# An antibody Fv against a Pseudomonas carrier domain

A surface that mixes exposed hydrocarbon with long, charged side chains poses a double problem: a binder must cover the nonpolar atoms without burying charges that have no partner. Such a surface is presented here by a carrier domain-containing protein from Pseudomonas. All structures and effects on binding below are computational estimates, and none has been tested by experiment.

Target sequence: MNSAQVQEEVSLLWRKVLPEGEFDQYSDFISAGGNSLKVISLFVQIMKKFNVKLEIKNFARLNTINNQADFISNEIRRRNA

Starting Fv: VH: QVQLQESGAEVMKPGASVKISCKATGYSILDYWMEWMKQRPGGGLEYIGEISYLFGLAYYNEKFKGKATFTADTSSNTAYMQLSSLTSEDSAVYYCAREESDDEYWGQGTTLTVSS VL: DIELTQSPATLSVTPGDSVSLSCRASQSVGRSLHWYQQKSHEPPRLLIKYVNELQSGIPSRFSGSGSGTDFTLSINSVETEDFGMYFCGQRDPFPLTFGGGTKLEIK

Modelled complex:
Amino acid sequence: MNSAQVQEEVSLLWRKVLPEGEFDQYSDFISAGGNSLKVISLFVQIMKKFNVKLEIKNFARLNTINNQADFISNEIRRRNA
Amino acid sequence: QVQLQESGAEVMKPGASVKISCKATGYSILDYWMEWMKQRPGGGLEYIGEISYLFGLAYYNEKFKGKATFTADTSSNTAYMQLSSLTSEDSAVYYCAREESDDEYWGQGTTLTVSS
Amino acid sequence: DIELTQSPATLSVTPGDSVSLSCRASQSVGRSLHWYQQKSHEPPRLLIKYVNELQSGIPSRFSGSGSGTDFTLSINSVETEDFGMYFCGQRDPFPLTFGGGTKLEIK
Repeated sequence: MNSAQVQEEVSLLWRKVLPEGEFDQYSDFISAGGNSLKVISLFVQIMKKFNVKLEIKNFARLNTINNQADFISNEIRRRNA
Repeated sequence: QVQLQESGAEVMKPGASVKISCKATGYSILDYWMEWMKQRPGGGLEYIGEISYLFGLAYYNEKFKGKATFTADTSSNTAYMQLSSLTSEDSAVYYCAREESDDEYWGQGTTLTVSS
Repeated sequence: DIELTQSPATLSVTPGDSVSLSCRASQSVGRSLHWYQQKSHEPPRLLIKYVNELQSGIPSRFSGSGSGTDFTLSINSVETEDFGMYFCGQRDPFPLTFGGGTKLEIK
């Protein structure tokens, strides 16, 4: 899965968690209508979708689709490179 | 600063159950995944599974499904692993460990002896 | 499950010698291969993640190489504190599995 595909899949997960939210790849999840429960739900779905492990303490740096996709892509690369 | 303190050695009879504790200090067990490992005398390490208490996700090695169960008491920041229906094959040292991308912390181990 | 085979089982050396420890996987694990050290009556200690990423506080005389199925832990100029057991472990695919270990002992 390439970087663009990861970003698209993460965007789809955001739409599921924030069905009435307006956002793009640079939007902050909390500002787009998220909260702590929705962060947990989003992270569970990301971990299941991409088979990666996430830690809640780092949410501040994983707060946008772009940052989440970069993290996921790097984890997949590190696993396989 | 980060420390995982496991419960003391146990001597158990076959058929019993045991609950091994892993008390964390220096961090919250809600913030990180916790892994559990088994090491038999003279043998290598076996992975039992891992759990995130915050996310409510547990992954068990198929060999330990029905044998091991992960729980916690978050108010005391303590993780637990219960082993059921003990046999002599369960005699081993059991470790809890906190994994993160750059660091890993292990408990000191809990020795379990199952004998008639 | 992935079987990891370590060789030799025991390696007897004099301090100052350089050594290589082998780990072979039953199928490719990519770069998801890690090295641990265990001294008597202590828990394992992570040395190297992802083949060659040296962990904080681990001396630079330790290094790792390999990919796919064949991996090597190298110790340049073994010191007396290095004697003990060495395990390889893989984390992808699930479940995590470990090798049987190599004992590094004084000659």

Residues are numbered sequentially along each chain, not by an antibody scheme. Each design is built on, and compared with, the working design, the best one so far.

## The central lysine and the C-terminal helix

Heavy-chain E99G underperforms the starting Fv in silico. This CDR-H3 glutamate joins heavy-chain E35 and E50 in forming salt bridges to target K53. With glycine, the complex cannot be modelled reliably, perhaps because the loop loses a charge and gains flexibility.

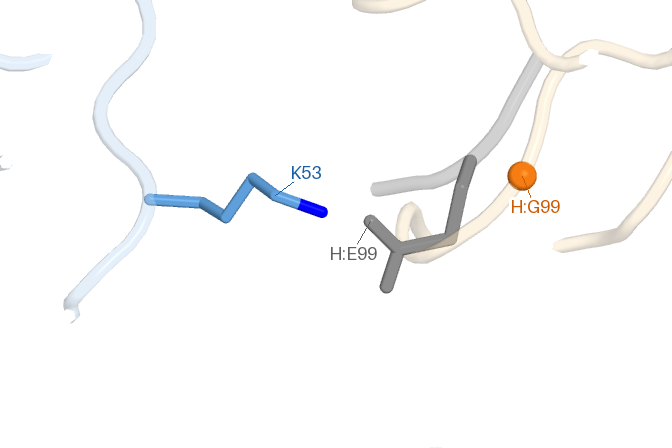
Heavy-chain E99G is shown with target K53; in all close-ups, the old side chain is gray, the new one orange and target residues blue. Here and below, any dashes link polar atoms that lie close in one sampled model; a bond that most other predictions lack is treated as absent in the text.

With light-chain Y50I, the modelled interaction gets weaker. The CDR-L2 tyrosine lies against target R78, whereas the isoleucine variant has no dependable pose. A flat ring probably supports an arginine better than a branched aliphatic group does.

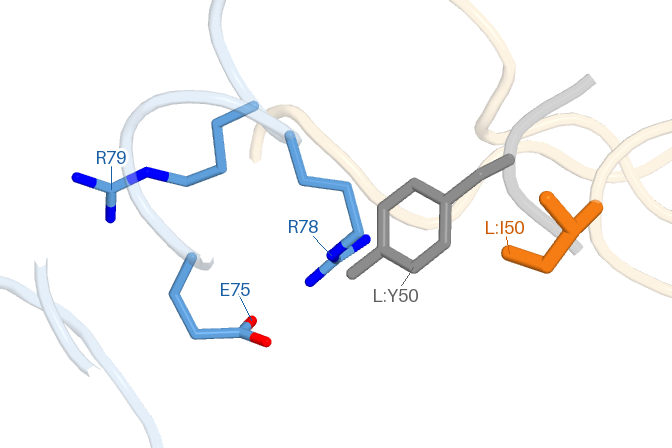
Light-chain Y50I is shown with target E75, R78 and R79.

Heavy-chain W33F/A58L/S101N underperforms in silico, and its placement is uncertain. Of the original residues, only W33 in CDR-H1 has steady contacts, resting on target M47 and K53 and hydrogen-bonding to the backbone of target L54. Phenylalanine lacks the indole NH, a plausible cost, although the three mutations are not separated.

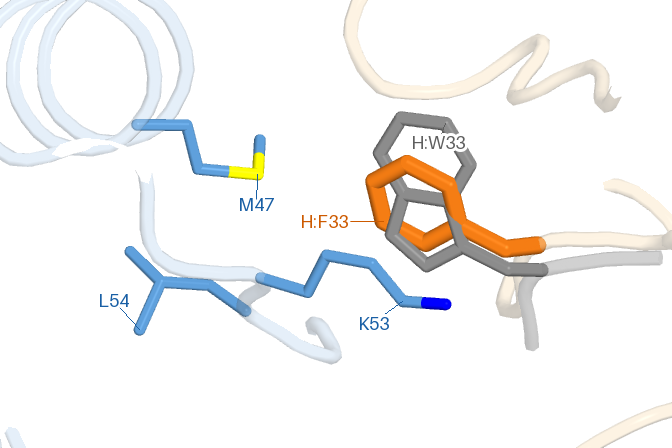
Heavy-chain W33F, laid onto the earlier pose, is shown with target M47, K53 and L54.

Light-chain Y50W leaves the modelled interaction about as strong as before and is not kept. Tryptophan still covers target R78, consistent with a preference for a ring. Among other shifts, heavy-chain L57 reaches target M47, while light-chain E53 loses its salt bridge to R78 and light-chain R31 its backbone hydrogen bond to target R79.

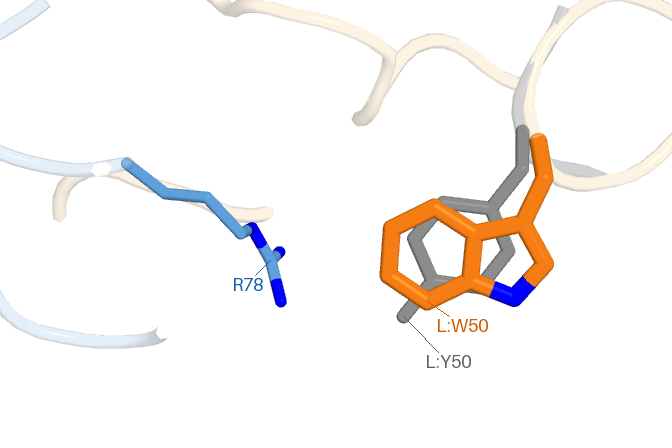
Light-chain Y50W is shown with target R78, the old binder laid onto the new pose.

Light-chain N52S also makes little difference in silico and is set aside. Neither side chain at this CDR-L2 position steadily touches the target.

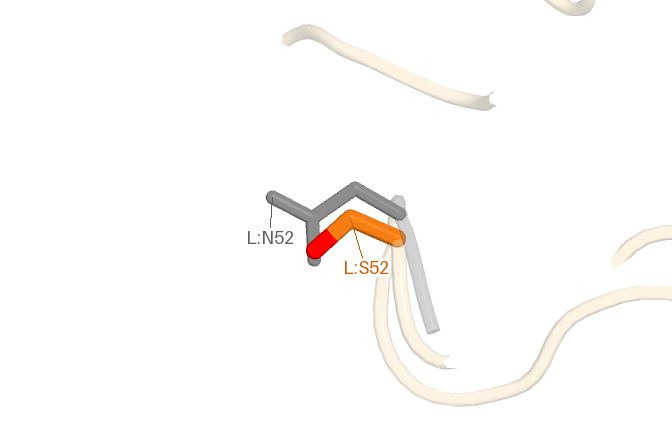
Light-chain N52S is shown with no target residue close enough to draw.

## The nonpolar patch and the charged rim

Combining heavy-chain L54N/F55E with light-chain E53V weakens the modelled interaction. In CDR-H2, L54 covers target I40 and I56, and F55 covers target I40, F43, V44 and M47. The variant, which has no reliable pose, offers polar groups to this greasy patch and removes the light-chain salt bridge to target R78. Either change could contribute.

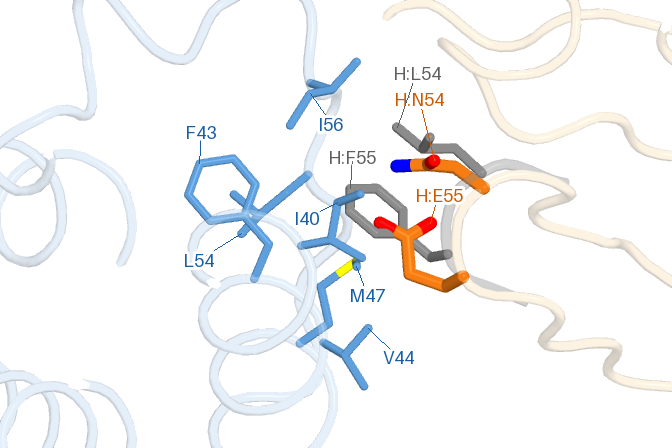
Heavy-chain L54N/F55E, laid onto the earlier pose, is shown with target I40, F43, V44, M47, L54 and I56.

Heavy-chain Y32Q performs on a par with the working design in silico, so tyrosine stays. The CDR-H1 ring leans on target E55 and K57, whereas glutamine only grazes E55, and heavy-chain L54 loses contact with target I40. These contacts seem to matter little at this stage.

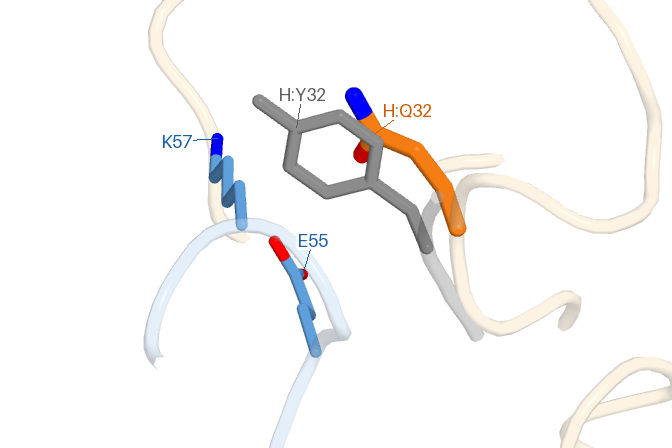
Heavy-chain Y32Q is shown with target E55 and K57.

Heavy-chain S28T/E100D/E104D outperforms by a wide margin in silico and becomes the working design. Positions 28 and 104 make no steady contact before or after. In CDR-H3, E100 sat near the like charge of target E55; the shorter D100 remains near it but adds a salt bridge to target K57. Heavy-chain S101 gains a backbone hydrogen bond to E55, and heavy-chain F55 reaches target I56, although the bridge from heavy-chain E99 to target K53 is lost. D100 is the likeliest contributor, but this design does not isolate it.

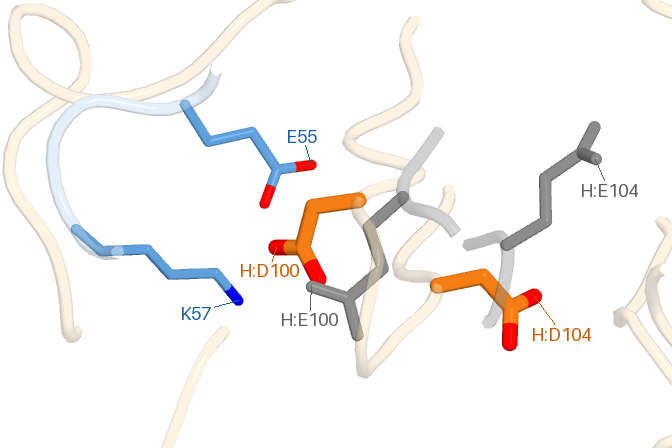
Heavy-chain E100D/E104D is shown with target E55 and K57.

## The light-chain loops and their heavy-chain neighbours

Light-chain S32A makes the modelled interaction weaker. Serine and alanine at this CDR-L1 position both only brush target R78, so the contacts do not explain the loss.

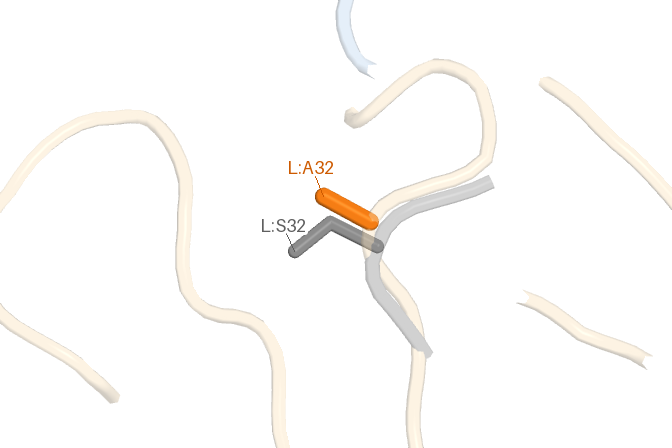
Light-chain S32A is shown with no target residue close enough to draw.

Heavy-chain D31S/D102N with light-chain R31Y underperforms severely in silico, leaving no trustworthy pose. In the working design, heavy-chain D31 grazes target I56, and heavy-chain D102 forms a salt bridge with target K57. Light-chain R31 touches target A81 and now makes its backbone hydrogen bond to target R78. Neutralizing D102 is one possible cause among the three changes.

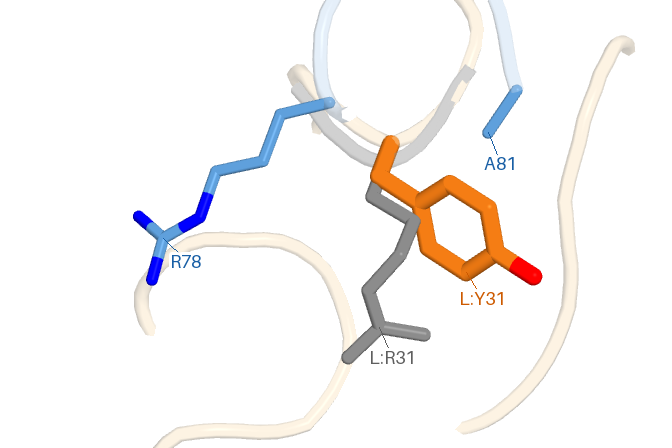
Light-chain R31Y is shown with target R78 and A81.

With light-chain P95S, the modelled interaction gets much stronger, and the mutation is carried forward. Neither residue at this CDR-L3 position has a steady target contact. Nearby, however, light-chain P93 settles against target N51 and V52, while light-chain D92 gives up its salt bridge to target R79. Heavy-chain F55 also gains target E55, and heavy-chain L57 loses target M47. Removing the proline may let the loop adopt a better-fitting shape.

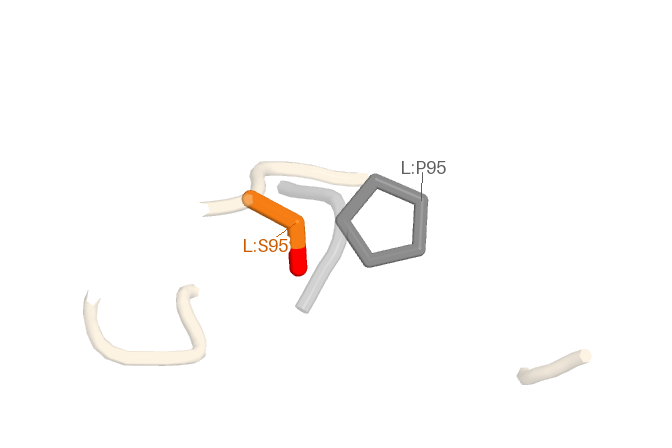
Light-chain P95S is shown with no target residue close enough to draw.

Light-chain R31L outperforms in silico and joins the working design. Leucine keeps the backbone hydrogen bond to target R78 and the contact with target A81, and now also packs against R78. A compact nonpolar group may suit the arginine's hydrocarbon stem while removing a positive charge from a basic neighbourhood.

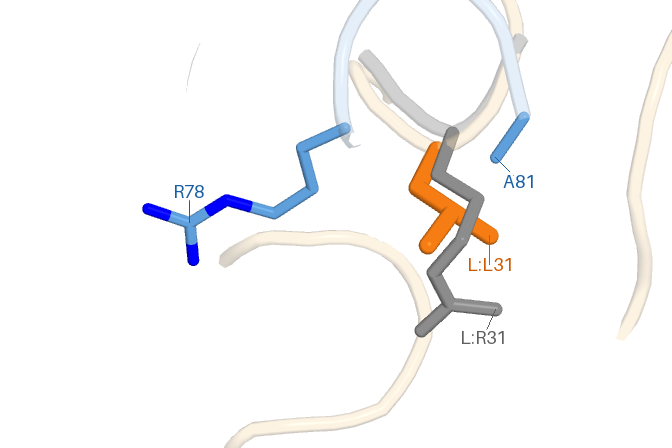
Light-chain R31L is shown with target R78 and A81.

Heavy-chain D102G together with light-chain P93D/F94Y gives a far weaker modelled interaction. D102 had paired with target K57. In CDR-L3, P93 had rested on target N51, V52 and R79, and F94 on target M47, V52 and K53. No convincing pose remains, so the lost salt bridge cannot be distinguished from the added polarity in CDR-L3.

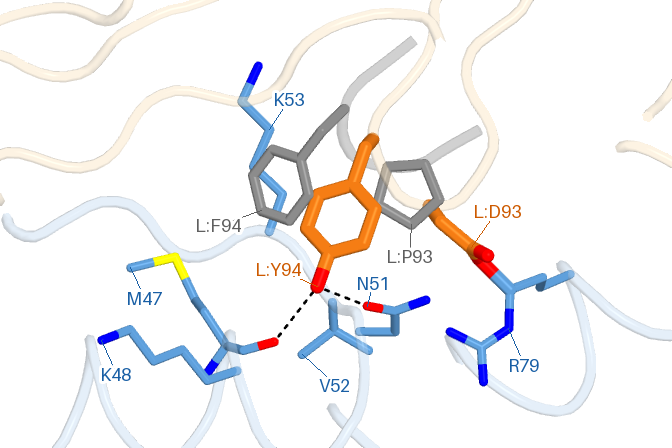
Light-chain P93D/F94Y is shown with target M47, K48, N51, V52, K53 and R79.

Heavy-chain Y32K/L57Y with light-chain G30A underperforms badly in silico, and the binder shifts on the target. Position 32 trades packing on target K57 for a glancing touch on target N51, and position 57 loses target V44 and M47. Light-chain residue 30 moves from skimming target R78, R79 and A81 to skimming target E9 and L12, while heavy-chain L54 and F55 both leave target I40. Charge repulsion from the lysine or added bulk elsewhere could be responsible.

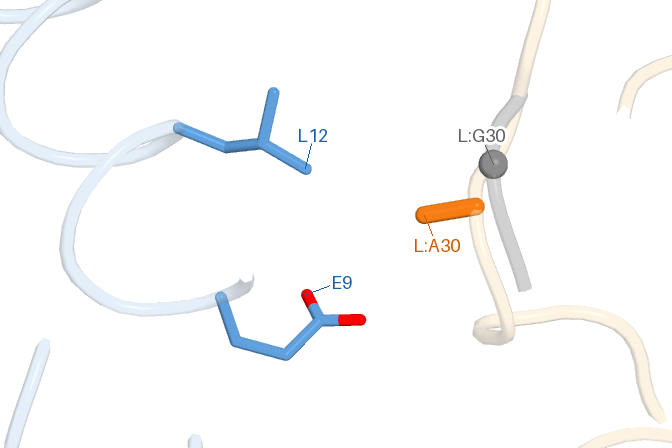
Light-chain G30A is shown with target E9 and L12, the old binder laid onto the new pose.

## CDR-H2, CDR-H3 and adjoining contacts

Heavy-chain F55V sharply weakens the modelled interaction. Phenylalanine spans target I40, F43, V44, M47, E55 and I56, whereas valine reaches only target I40 and F59. A new hydrogen bond from heavy-chain S101 to target K57 apparently cannot offset the lost coverage.

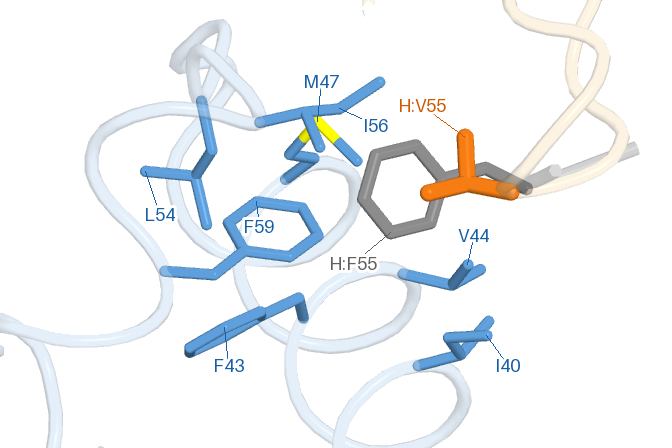
Heavy-chain F55V is shown with target I40, F43, V44, M47, L54, I56 and F59.

Heavy-chain D102I plus light-chain G30N/F94M underperforms by a large margin in silico, with no credible pose. Isoleucine cannot replace the salt bridge to target K57, methionine removes the ring from target M47, V52 and K53, and asparagine adds bulk where glycine skimmed the target's C-terminus. Every design that replaces D102 fares much worse, but each also carries other mutations.

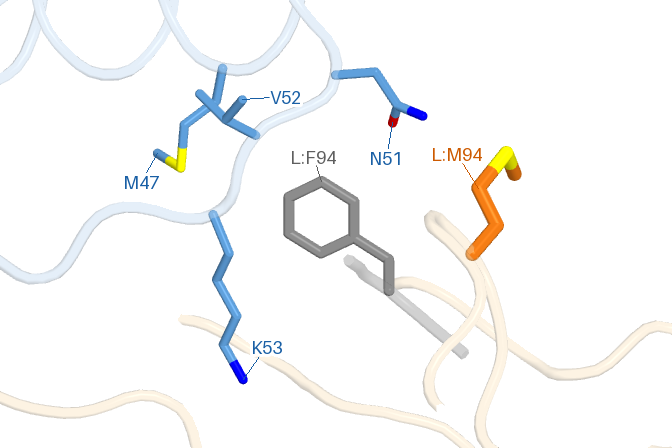
Light-chain F94M, laid onto the earlier pose, is shown with target M47, N51, V52 and K53.

Under heavy-chain F55L, the modelled interaction is again much weaker. Leucine touches target I40, M47 and F59 but misses F43, V44, E55 and I56. Heavy-chain S101 gains its bond to target K57, while light-chain P93 and F94 lose target R79 and V52, respectively. Taken with valine, this suggests that the patch needs the breadth of a ring as well as hydrophobicity.

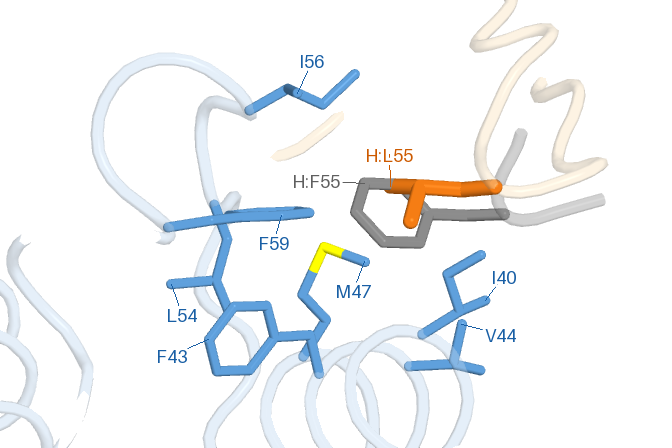
Heavy-chain F55L is shown with target I40, F43, V44, M47, L54, I56 and F59.

The reversion heavy-chain D100E underperforms markedly in silico. Aspartate forms a salt bridge with target K57, but glutamate only brushes target N51. Heavy-chain S101 loses its hydrogen bonds to target E55, and heavy-chain D102 loses its own bridge to K57. One extra methylene appears to disturb the whole CDR-H3 network, supporting a role for D100 in the earlier triple mutant.

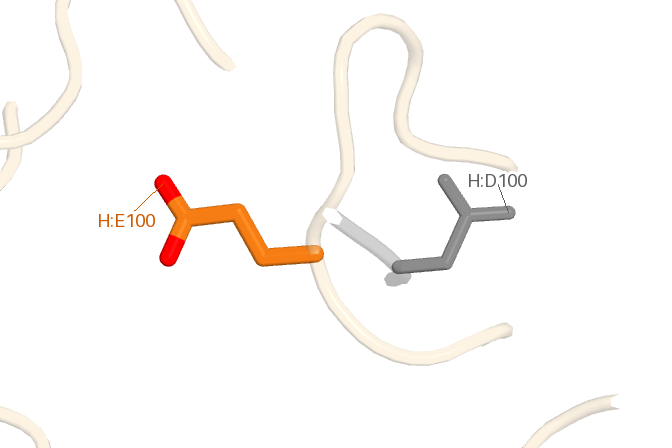
Heavy-chain D100E is shown with the old binder laid onto the new pose and no target residue close enough to draw.

## The complete interface

The best design carries heavy-chain S28T/E100D/E104D and light-chain R31L/P95S. It far outperforms the starting Fv in silico, and its interface is predicted with confidence.

Final Fv: VH: QVQLQESGAEVMKPGASVKISCKATGYTILDYWMEWMKQRPGGGLEYIGEISYLFGLAYYNEKFKGKATFTADTSSNTAYMQLSSLTSEDSAVYYCAREDSDDDYWGQGTTLTVSS VL: DIELTQSPATLSVTPGDSVSLSCRASQSVGLSLHWYQQKSHEPPRLLIKYVNELQSGIPSRFSGSGSGTDFTLSINSVETEDFGMYFCGQRDPFSLTFGGGTKLEIK

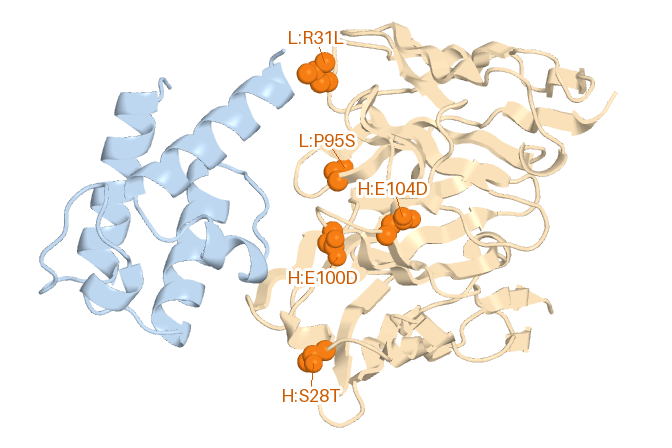
The final complex is shown with the target pale blue, the binder pale orange and side chains that differ from the start as orange spheres.

Over target I40, F43, V44, M47 and I56, the predictions favor phenylalanine at heavy-chain 55, flanked by leucines at 54 and 57. Target K53 is met by heavy-chain E35, E50 and W33, and target K57 by heavy-chain D100 and D102, with S101 hydrogen-bonding to target E55. Target R78 is best served by a ring at light-chain 50 and leucine at light-chain 31. Light-chain P93 and F94 cover the region around target V52, with serine preferred to proline at 95.

The predictions disfavor smaller aliphatic residues at heavy-chain 55, glutamate at heavy-chain 100, glycine at heavy-chain 99, and isoleucine at light-chain 50 or alanine at light-chain 32. Evidence for retaining heavy-chain W33, L54, L57 and D102 and light-chain P93 and F94 is less direct, because they change only alongside other residues.